Scientist: The target is a bacterial inositol-phosphate phosphatase: MDQALVAASLPAFLPRGSAEIARLIEVIHASQAMRRLGSAALNLCYLAQGRLDAYWATSVKIWDIAAGMLIVRESGGMMTSLSGEAVDFNHPRFAAAATPELHRELLEVLLRIPE

The starting minibinder is: HEEEEEEEEIRQSLKDLVEAYELFKKEGDKRGVKIVIKAIKFLAEYLHEHGFKAALKDVEKVIENLERQ

In silico complex, binder last:
């Protein structure tokens, strides 16, 4: 995790003191660098190619998840809900990483701030 | 109203997937190219299942163009 390049897709309005800000702070401290890049679809493609190591989203659309789950699975990565369960299309939030081990580490950092 | 915003967001997601396709192709990553085409096809299946007819037509045209290459 400390050598990871991590992206996030968070809500446009992000109040100081929100859980999303707290998680962002935890990831900043735990990672080598963070990136704010295009859409979820593009970030998941970068993850599959190895340009990103990890990526989580709490502001994302279902159609991005539909495409992204295939992209991540085919690249050998892992994608789950923020709790580590299967992604819920009715509550479209996820954590994804290039390897299962890095995914576990990402979840440990994110879960320092509970849902 | 909301449907028009969703259609625009879907078209942006499609544009981003095409950008990823072009990146993989430029780098000679044939596996990455196939993965992105599969992802665009899954997007089409999602749009069909949920009634996004205008966006689905855009995605289908992209699939046809990419498969001809």
């Amino acid at each position: 995790m400390d050598q990871a390049l991590v992206a996030a897709s968070l809500p446009a309005f992000l109040p100081r003191g929100s859980a999303e800000i707290a998680r962002l702070i935890e990831v900043i401290h735990a990672s080598q660098a963070m990136r704010r890049l295009g859409s979820a679809a593009l970030n998941l493609c970068y993850l599959a190619q190895g340009r990103l190591d990890a990526y989580w989203a709490t502001s994302v659309k279902i159609w991005d998840i539909a495409a992204g789950m295939l992209i991540v699975r085919e690249s050998g990565g892992m994608m789950t809900s923020l709790s580590g369960e299967a992604v819920d299309f009715n509550h479209p939030r996820f954590a994804a990483a290039a390897t299962p081990e890095l995914h576990r580490e990402l979840l440990e950092v994110l879960l320092r701030i509970p849902e | 109203h909301e449907e028009e915003e969703e259609e625009e967001e879907i078209r942006q997601s499609l544009k981003d997937l095409v950008e990823a396709y072009e990146l993989f192709k430029k780098e000679g990553d044939k596996r990455g190219v196939k993965i992105v085409i599969k992802a665009i096809k899954f997007l089409a299946e999602y749009l069909h299942e949920h009634g996004f007819k205008a966006a689905l037509k855009d995605v289908e045209k992209v699939i046809e163009n990419l498969e001809r290459q």

How does it sit?

Colleague: Every structure and binding outcome here comes from computation, not measurement. The binder lays two helices against the target. The first runs from target Trp63 and Lys61, past Cys45, to Arg51. The second covers target Ile62, Trp63, Ala66, Ala67, Leu70 and Ile71, and reaches Glu74.

Scientist: The first round is Y46M. Binder Tyr46, in the second helix, rests against target Ile62, Trp63 and Ala66. What happens?

Colleague: Computed binding stays about level. Methionine reaches the same residues, so a flexible nonpolar chain seems an adequate substitute. The starting design remains the current lead.

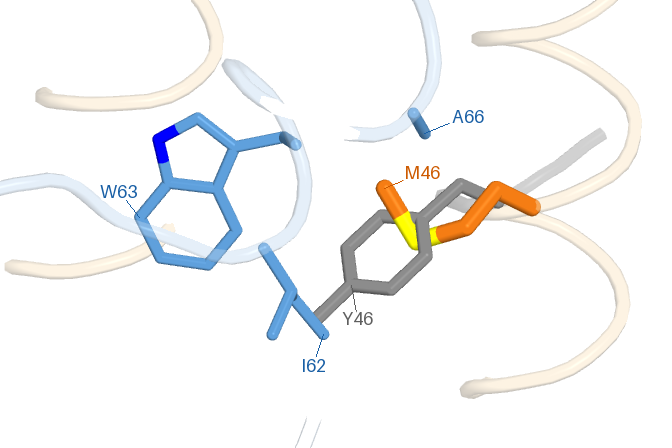
Y46M beside target Ile62, Trp63 and Ala66, with the old side chain gray, the new one orange and target residues blue. Only one of the repeated predictions is pictured each time, with dashes for its possible hydrogen bonds; a bond that most other predictions lack is treated as absent in the text.

Scientist: What about E19Q? Binder Glu19, in the first helix, only grazes target Leu42.

Colleague: The predicted effect is neutral, and it isn't kept. Glutamine grazes Leu42 too, and the charge apparently matters little.

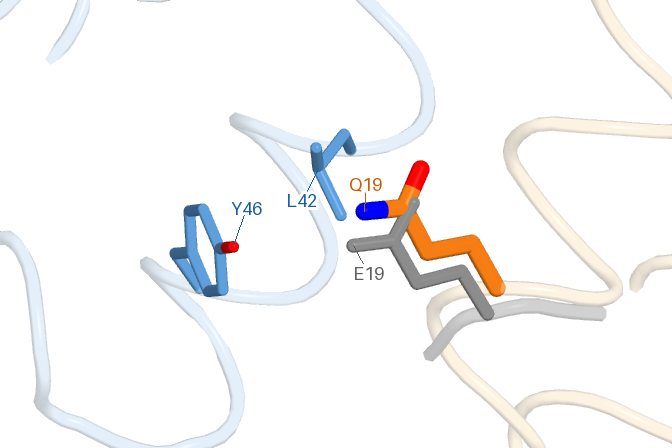
E19Q near target Leu42 and Tyr46.

Scientist: E27D shortens binder Glu27, which forms a salt bridge with target Arg51 from the first helix.

Colleague: Predicted affinity is essentially unchanged, so Glu27 stays. Aspartate preserves the bridge and adds a hydrogen bond to target Gln49. Either acid seems to serve.

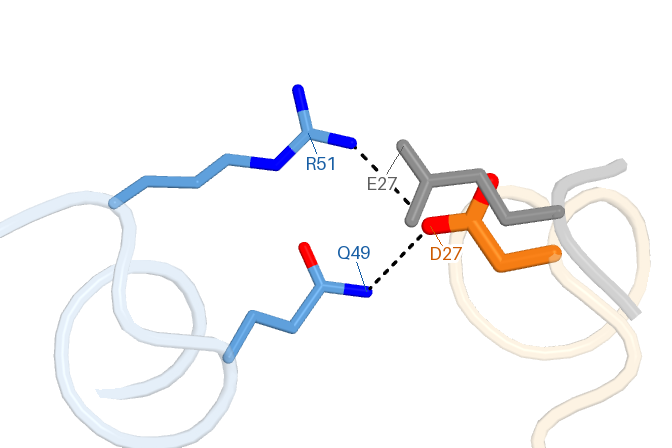
E27D with target Gln49 and Arg51.

Scientist: And A39V, where binder Ala39 in the second helix lies against target Ala67?

Colleague: Computed binding hardly moves, and alanine is retained. Valine meets target Cys45 and Ile71 instead, perhaps trading one nonpolar contact for others of similar worth.

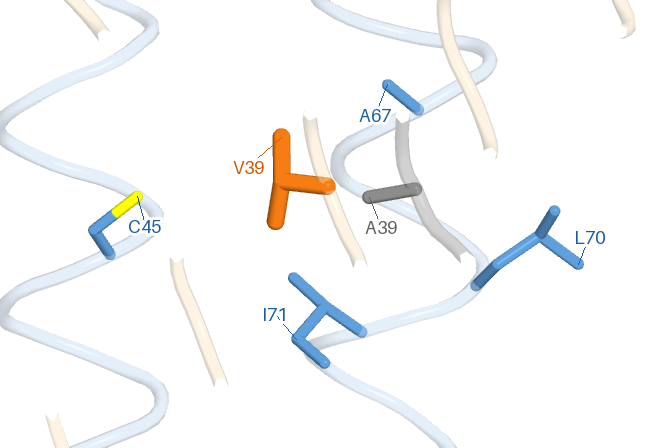
A39V among target Cys45, Ala67, Leu70 and Ile71.

Scientist: Next is E6N. Binder Glu6, early in the first helix, leans on target Trp63.

Colleague: Predicted affinity increases, making this the current lead. Asparagine still leans on Trp63, while binder Asp29 gains contact with target Gln49, and binder Val36 with target Cys45. A shorter, neutral side chain may suit the aromatic ring, though the contacts give no clear cause.

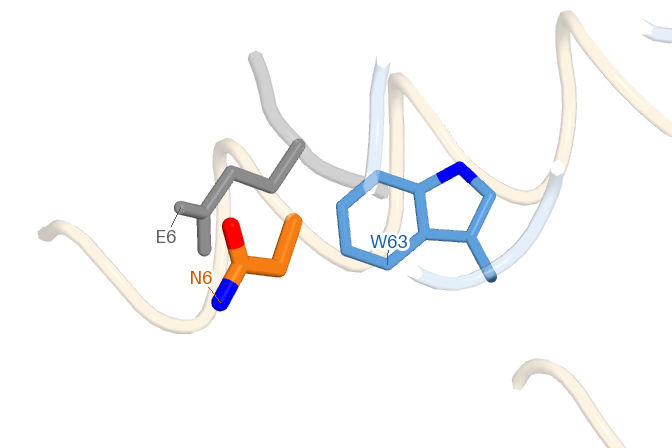
E6N beside target Trp63.

Scientist: E27K reverses the charge of binder Glu27, the partner of target Arg51. How does it fare?

Colleague: The predicted effect is negative, and it is dropped. The variant has no reliable pose, so its contacts are unknown. Still, both acids pair with Arg51, whereas lysine would presumably repel it.

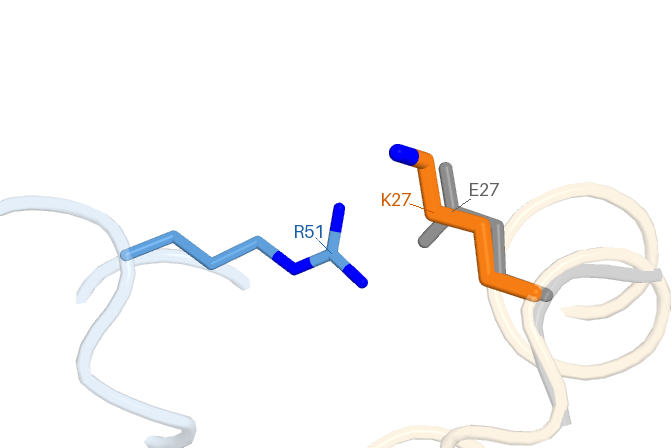
E27K near target Arg51, with the variant laid onto the earlier design's pose.

Scientist: What of L43I? Binder Leu43, in the second helix, now just brushes target Trp63 and Ala67.

Colleague: Computed binding goes down, so leucine stays. Again the pose is uncertain. Isoleucine branches closer to the backbone and might disturb the helix or its packing, but such light contacts don't explain the loss.

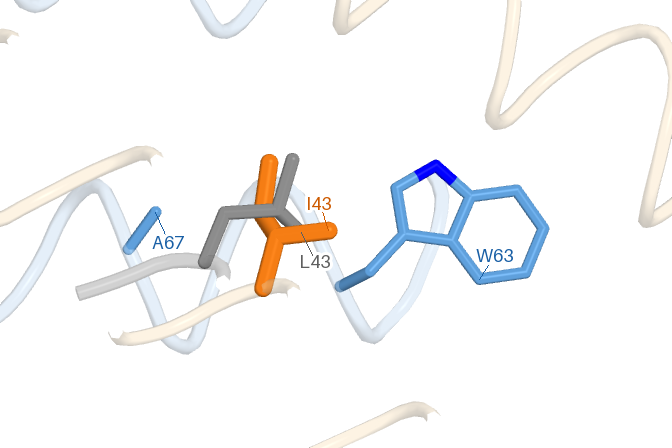
L43I near target Trp63 and Ala67.

Scientist: Then K38E. Binder Lys38, in the second helix, makes a salt bridge to target Glu74.

Colleague: Predicted affinity decreases, and lysine is kept. Glutamate finds no lasting target contact, and binder Asp29 loses touch with target Gln49. The likely cost is exchanging an attraction for two neighboring negative charges.

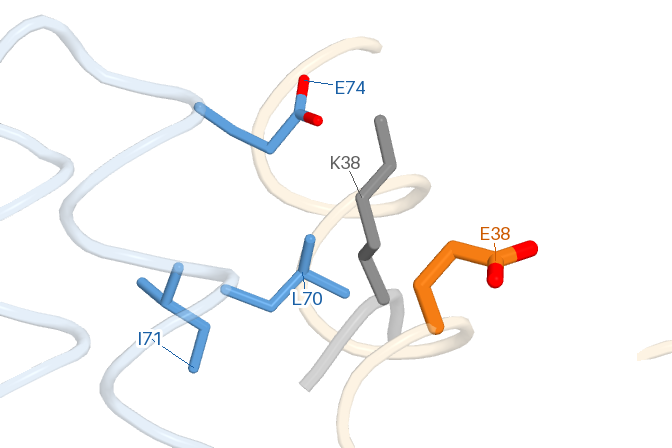
E-for-K replacement K38E with target Leu70, Ile71 and Glu74.

Scientist: A20G removes the methyl of binder Ala20, which sits in the first helix and, in the current lead, lightly touches target Leu42.

Colleague: Computed binding goes up, and this becomes the current lead. The pose shifts, and the Gly20 backbone hydrogen-bonds to target Gln49. Binder Leu17, Glu19 and Phe24 gain packing against target Ala67, Leu42 and Ala48, respectively. Phe24 leaves target Tyr46 and Arg51, and binder Glu9 loses some packing on target Lys61. Glycine usually destabilizes helices, but here it may allow a closer approach.

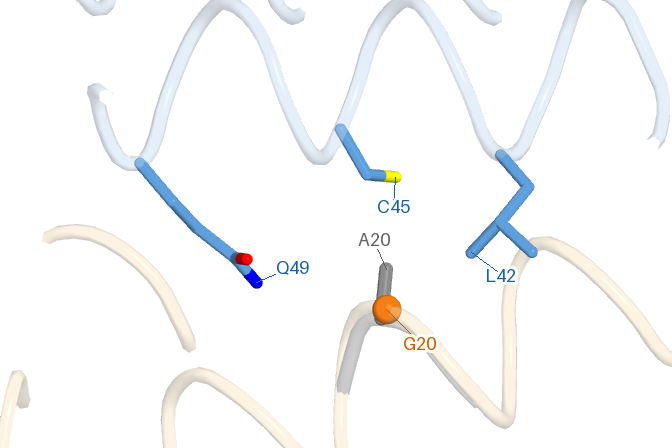
A20G with target Leu42, Cys45 and Gln49, with the old binder laid onto the new pose.

Scientist: This round pairs N6S with E9K in the first helix. Binder Asn6 and Glu9 both touch target Trp63, and Glu9 forms a salt bridge with target Lys61.

Colleague: Together their predicted effect is negative, and neither is kept. Both new residues still touch Trp63, but binder Lys9 lies against target Lys61. Repulsion is plausible, although serine's share can't be separated out.

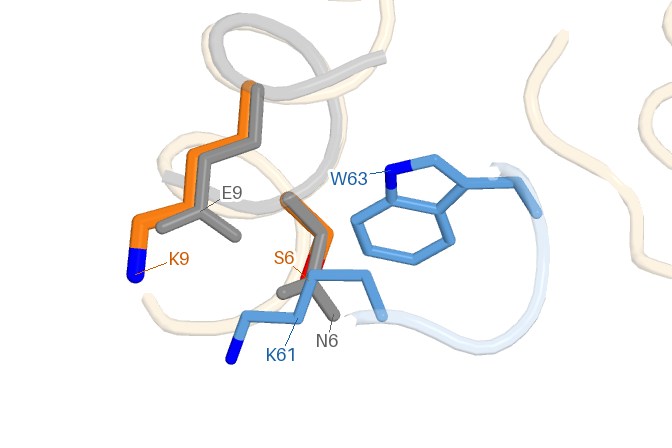
N6S and E9K beside target Lys61 and Trp63.

Scientist: What does Y46F do? Binder Tyr46 currently contacts target Ile62 and Ala66.

Colleague: Predicted affinity increases by a large margin, giving a new current lead. Phenylalanine keeps those contacts and adds target Trp63 and Phe89, while binder Phe52, in a loop, also settles against Trp63. This nonpolar pocket probably favors a ring without a hydroxyl, which is costly to bury unpaired. Methionine, which only matched tyrosine in the starting design, lacks the hydroxyl but also the ring.

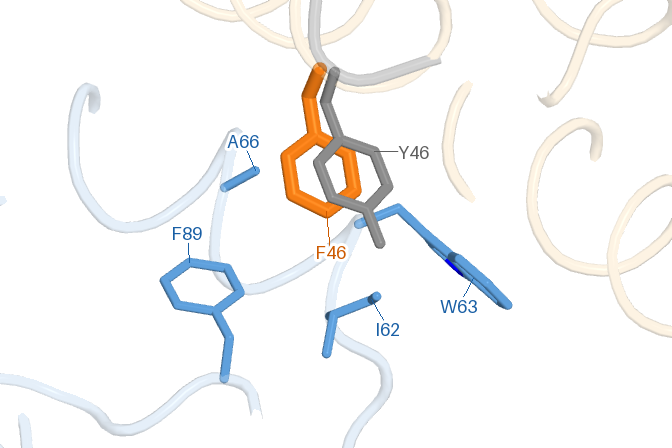
Y46F among target Ile62, Trp63, Ala66 and Phe89.

Scientist: Now F24A with G32V. Binder Phe24, in the first helix, covers target Ala48 and Gln49. Binder Gly32, in the second, has no consistent target contact.

Colleague: The predicted effect is positive, and both enter the current lead. Val32 takes over Ala48 and Gln49, while Ala24 only skims Gln49. Binder Leu23 gains contact with target Arg51, and binder Val36 with target Cys45. Removing the ring may make room for valine, which also suits a helix better than glycine, but neither replacement can be credited alone.

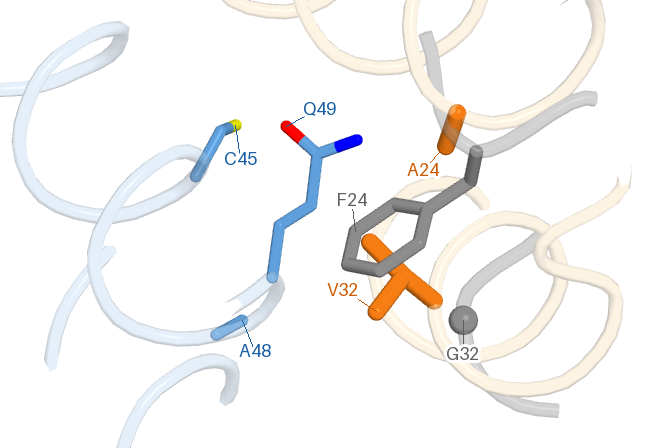
F24A and G32V with target Cys45, Ala48 and Gln49.

Scientist: How about E19Q with E45K? Binder Glu19 now rests on target Leu42, and binder Glu45, in the second helix, has no regular partner on the target.

Colleague: Computed binding holds steady, and neither is adopted. Gln19 keeps the Leu42 contact and Lys45 finds no partner, which may explain the indifference. Binder Ser13 loses a hydrogen bond to target Trp63 without evident cost.

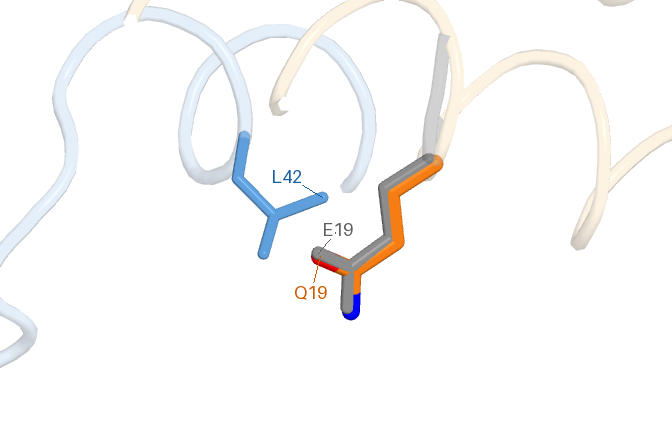
E19Q beside target Leu42.

Scientist: V36I enlarges binder Val36, which meets target Cys45 from the second helix.

Colleague: Predicted affinity stays much the same, so valine remains. Isoleucine also meets Cys45, and its extra carbon reaches nothing new.

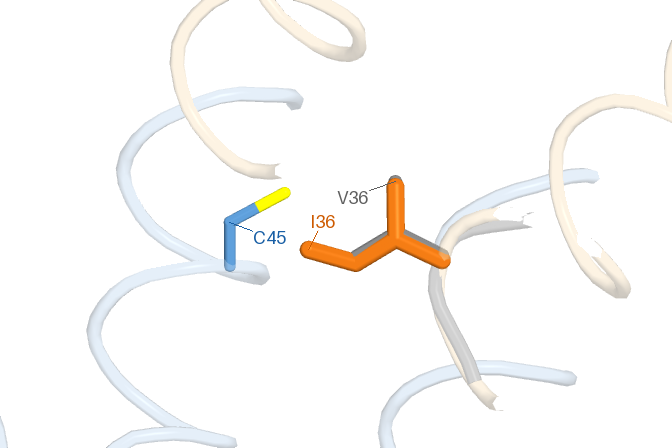
V36I against target Cys45.

Scientist: And K38R, at the binder lysine that pairs with target Glu74?

Colleague: The predicted effect is neutral, leaving Lys38 in place. Arginine forms the same salt bridge. Given the loss with glutamate, positive charge seems to count more than shape.

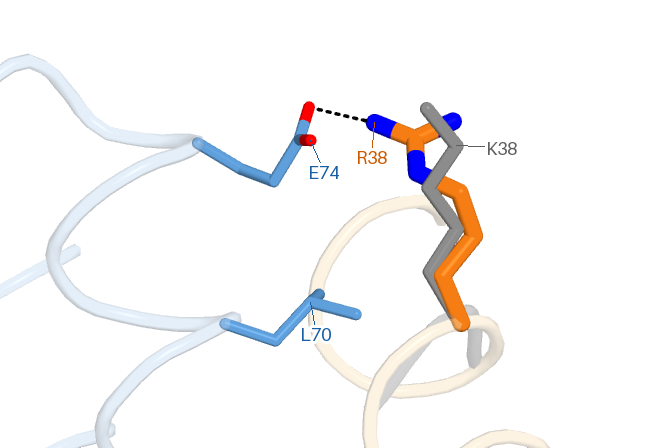
K38R with target Leu70 and Glu74.

Scientist: Suppose K38R comes with F42V. Binder Lys38 bridges to target Glu74, and binder Phe42, one turn along, lies on target Ala66 and Leu70.

Colleague: There is no appreciable change in computed binding, and the current lead stands. Val42 keeps only Leu70, while Arg38 retains the bridge and packs against Leu70 and Glu74. Either the ring is dispensable or arginine makes up for it.

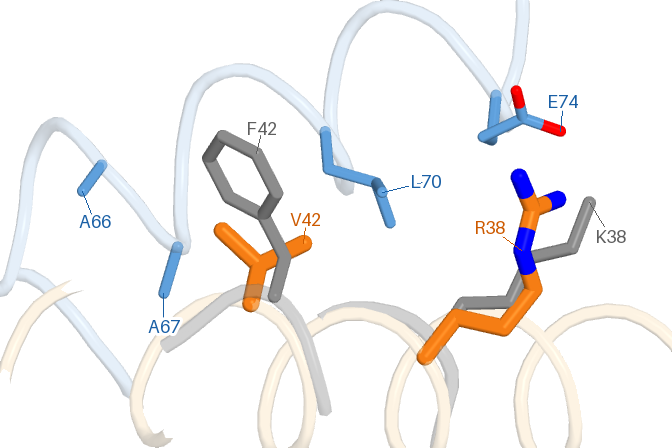
K38R and F42V with target Ala66, Ala67, Leu70 and Glu74.

Scientist: Next are E9L and R31K. Binder Glu9 pairs with target Lys61 and touches Trp63. Binder Arg31, in the second helix, brushes target Ala48, Glu74 and Ser75.

Colleague: Predicted affinity is about the same, so neither carries forward. Leu9 keeps Trp63 but gives up the salt bridge, and Lys31 only brushes Glu74. The bridge therefore looks optional. If E9K caused the earlier drop, the like charge was probably the reason.

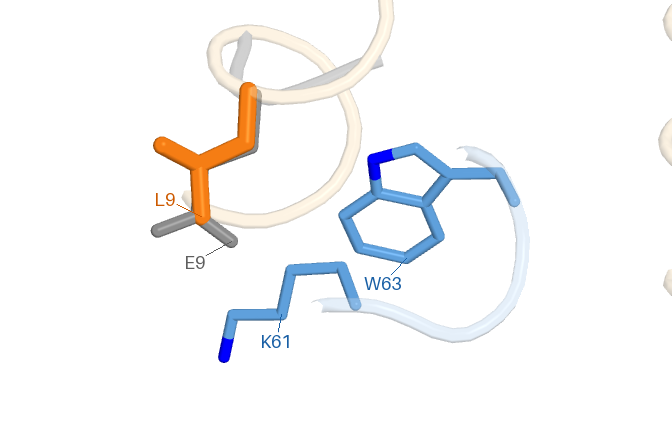
E9L beside target Lys61 and Trp63.

Scientist: What about E19Q alone in the current lead, with binder Glu19 resting on target Leu42?

Colleague: Once more computed binding is level, and Glu19 stays. Glutamine preserves the contact, while binder Ser13 again loses its hydrogen bond to target Trp63. A leucine partner presumably gains nothing from the charge.

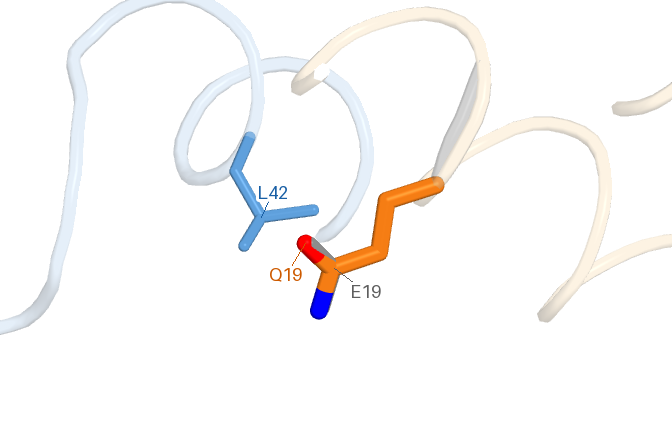
E19Q next to target Leu42.

Scientist: F46Y puts a hydroxyl on binder Phe46, which sits among target Ile62, Trp63, Ala66 and Phe89.

Colleague: Computed binding goes down, and phenylalanine is retained. Tyrosine keeps Trp63 and Ala66 but loses Ile62 and Phe89. Binder Ser13 and Leu43 also lose their hydrogen bond and packing, respectively, with target Trp63. This supports the inference that the hydroxyl fits the pocket poorly.

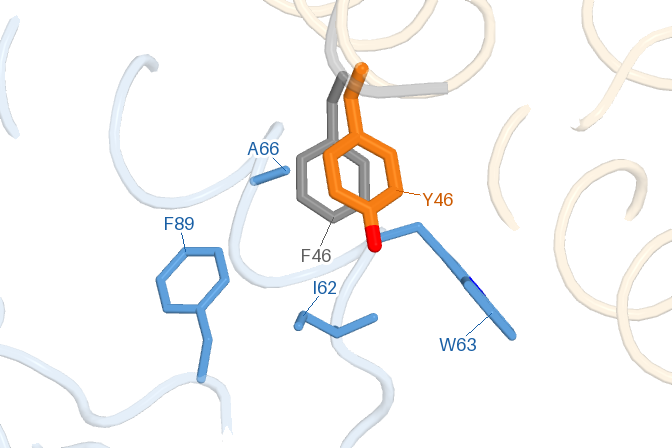
F46Y among target Ile62, Trp63, Ala66 and Phe89.

Scientist: Which design comes out best overall?

Colleague: The one carrying E6N, A20G, F24A, G32V and Y46F. Its predicted affinity increases greatly over the start, and its interface is modelled with confidence.

Its sequence is: HEEEENEEEIRQSLKDLVEGYELAKKEGDKRVVKIVIKAIKFLAEFLHEHGFKAALKDVEKVIENLERQ

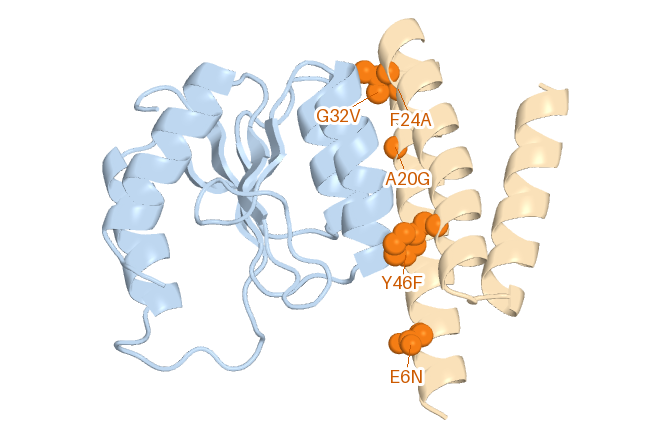
The whole final complex, with the target pale blue, the binder pale orange and side chains that differ from the start as orange spheres.

Scientist: So what does this target want from a binder?

Colleague: Above all, the predictions favor phenylalanine at binder position 46, in the pocket of target Ile62, Trp63, Ala66 and Phe89. Binder Asn6, Glu9, Ile10, Leu43 and Phe52 surround target Trp63, with asparagine preferred to glutamate at 6. Nonpolar binder residues at 17, 35, 36, 39 and 42 cover target Ala41, Cys45, Ala67, Leu70 and Ile71, with some latitude in size at 36, 39 and 42. Binder Ser13 and Asp16 supply hydrogen bonds to target Asp64 and Ser39, though their importance is untested.

Near target Gln49, the predictions favor glycine at binder position 20, and alanine at 24 together with valine at 32. They also favor an acid at binder position 27 for target Arg51, and a base at 38 for target Glu74. Binder position 19 accepts glutamate or glutamine. They argue against reversing the charge at 27 or 38, against isoleucine at 43 or tyrosine at 46, and, more tentatively, against a lysine at 9 facing target Lys61.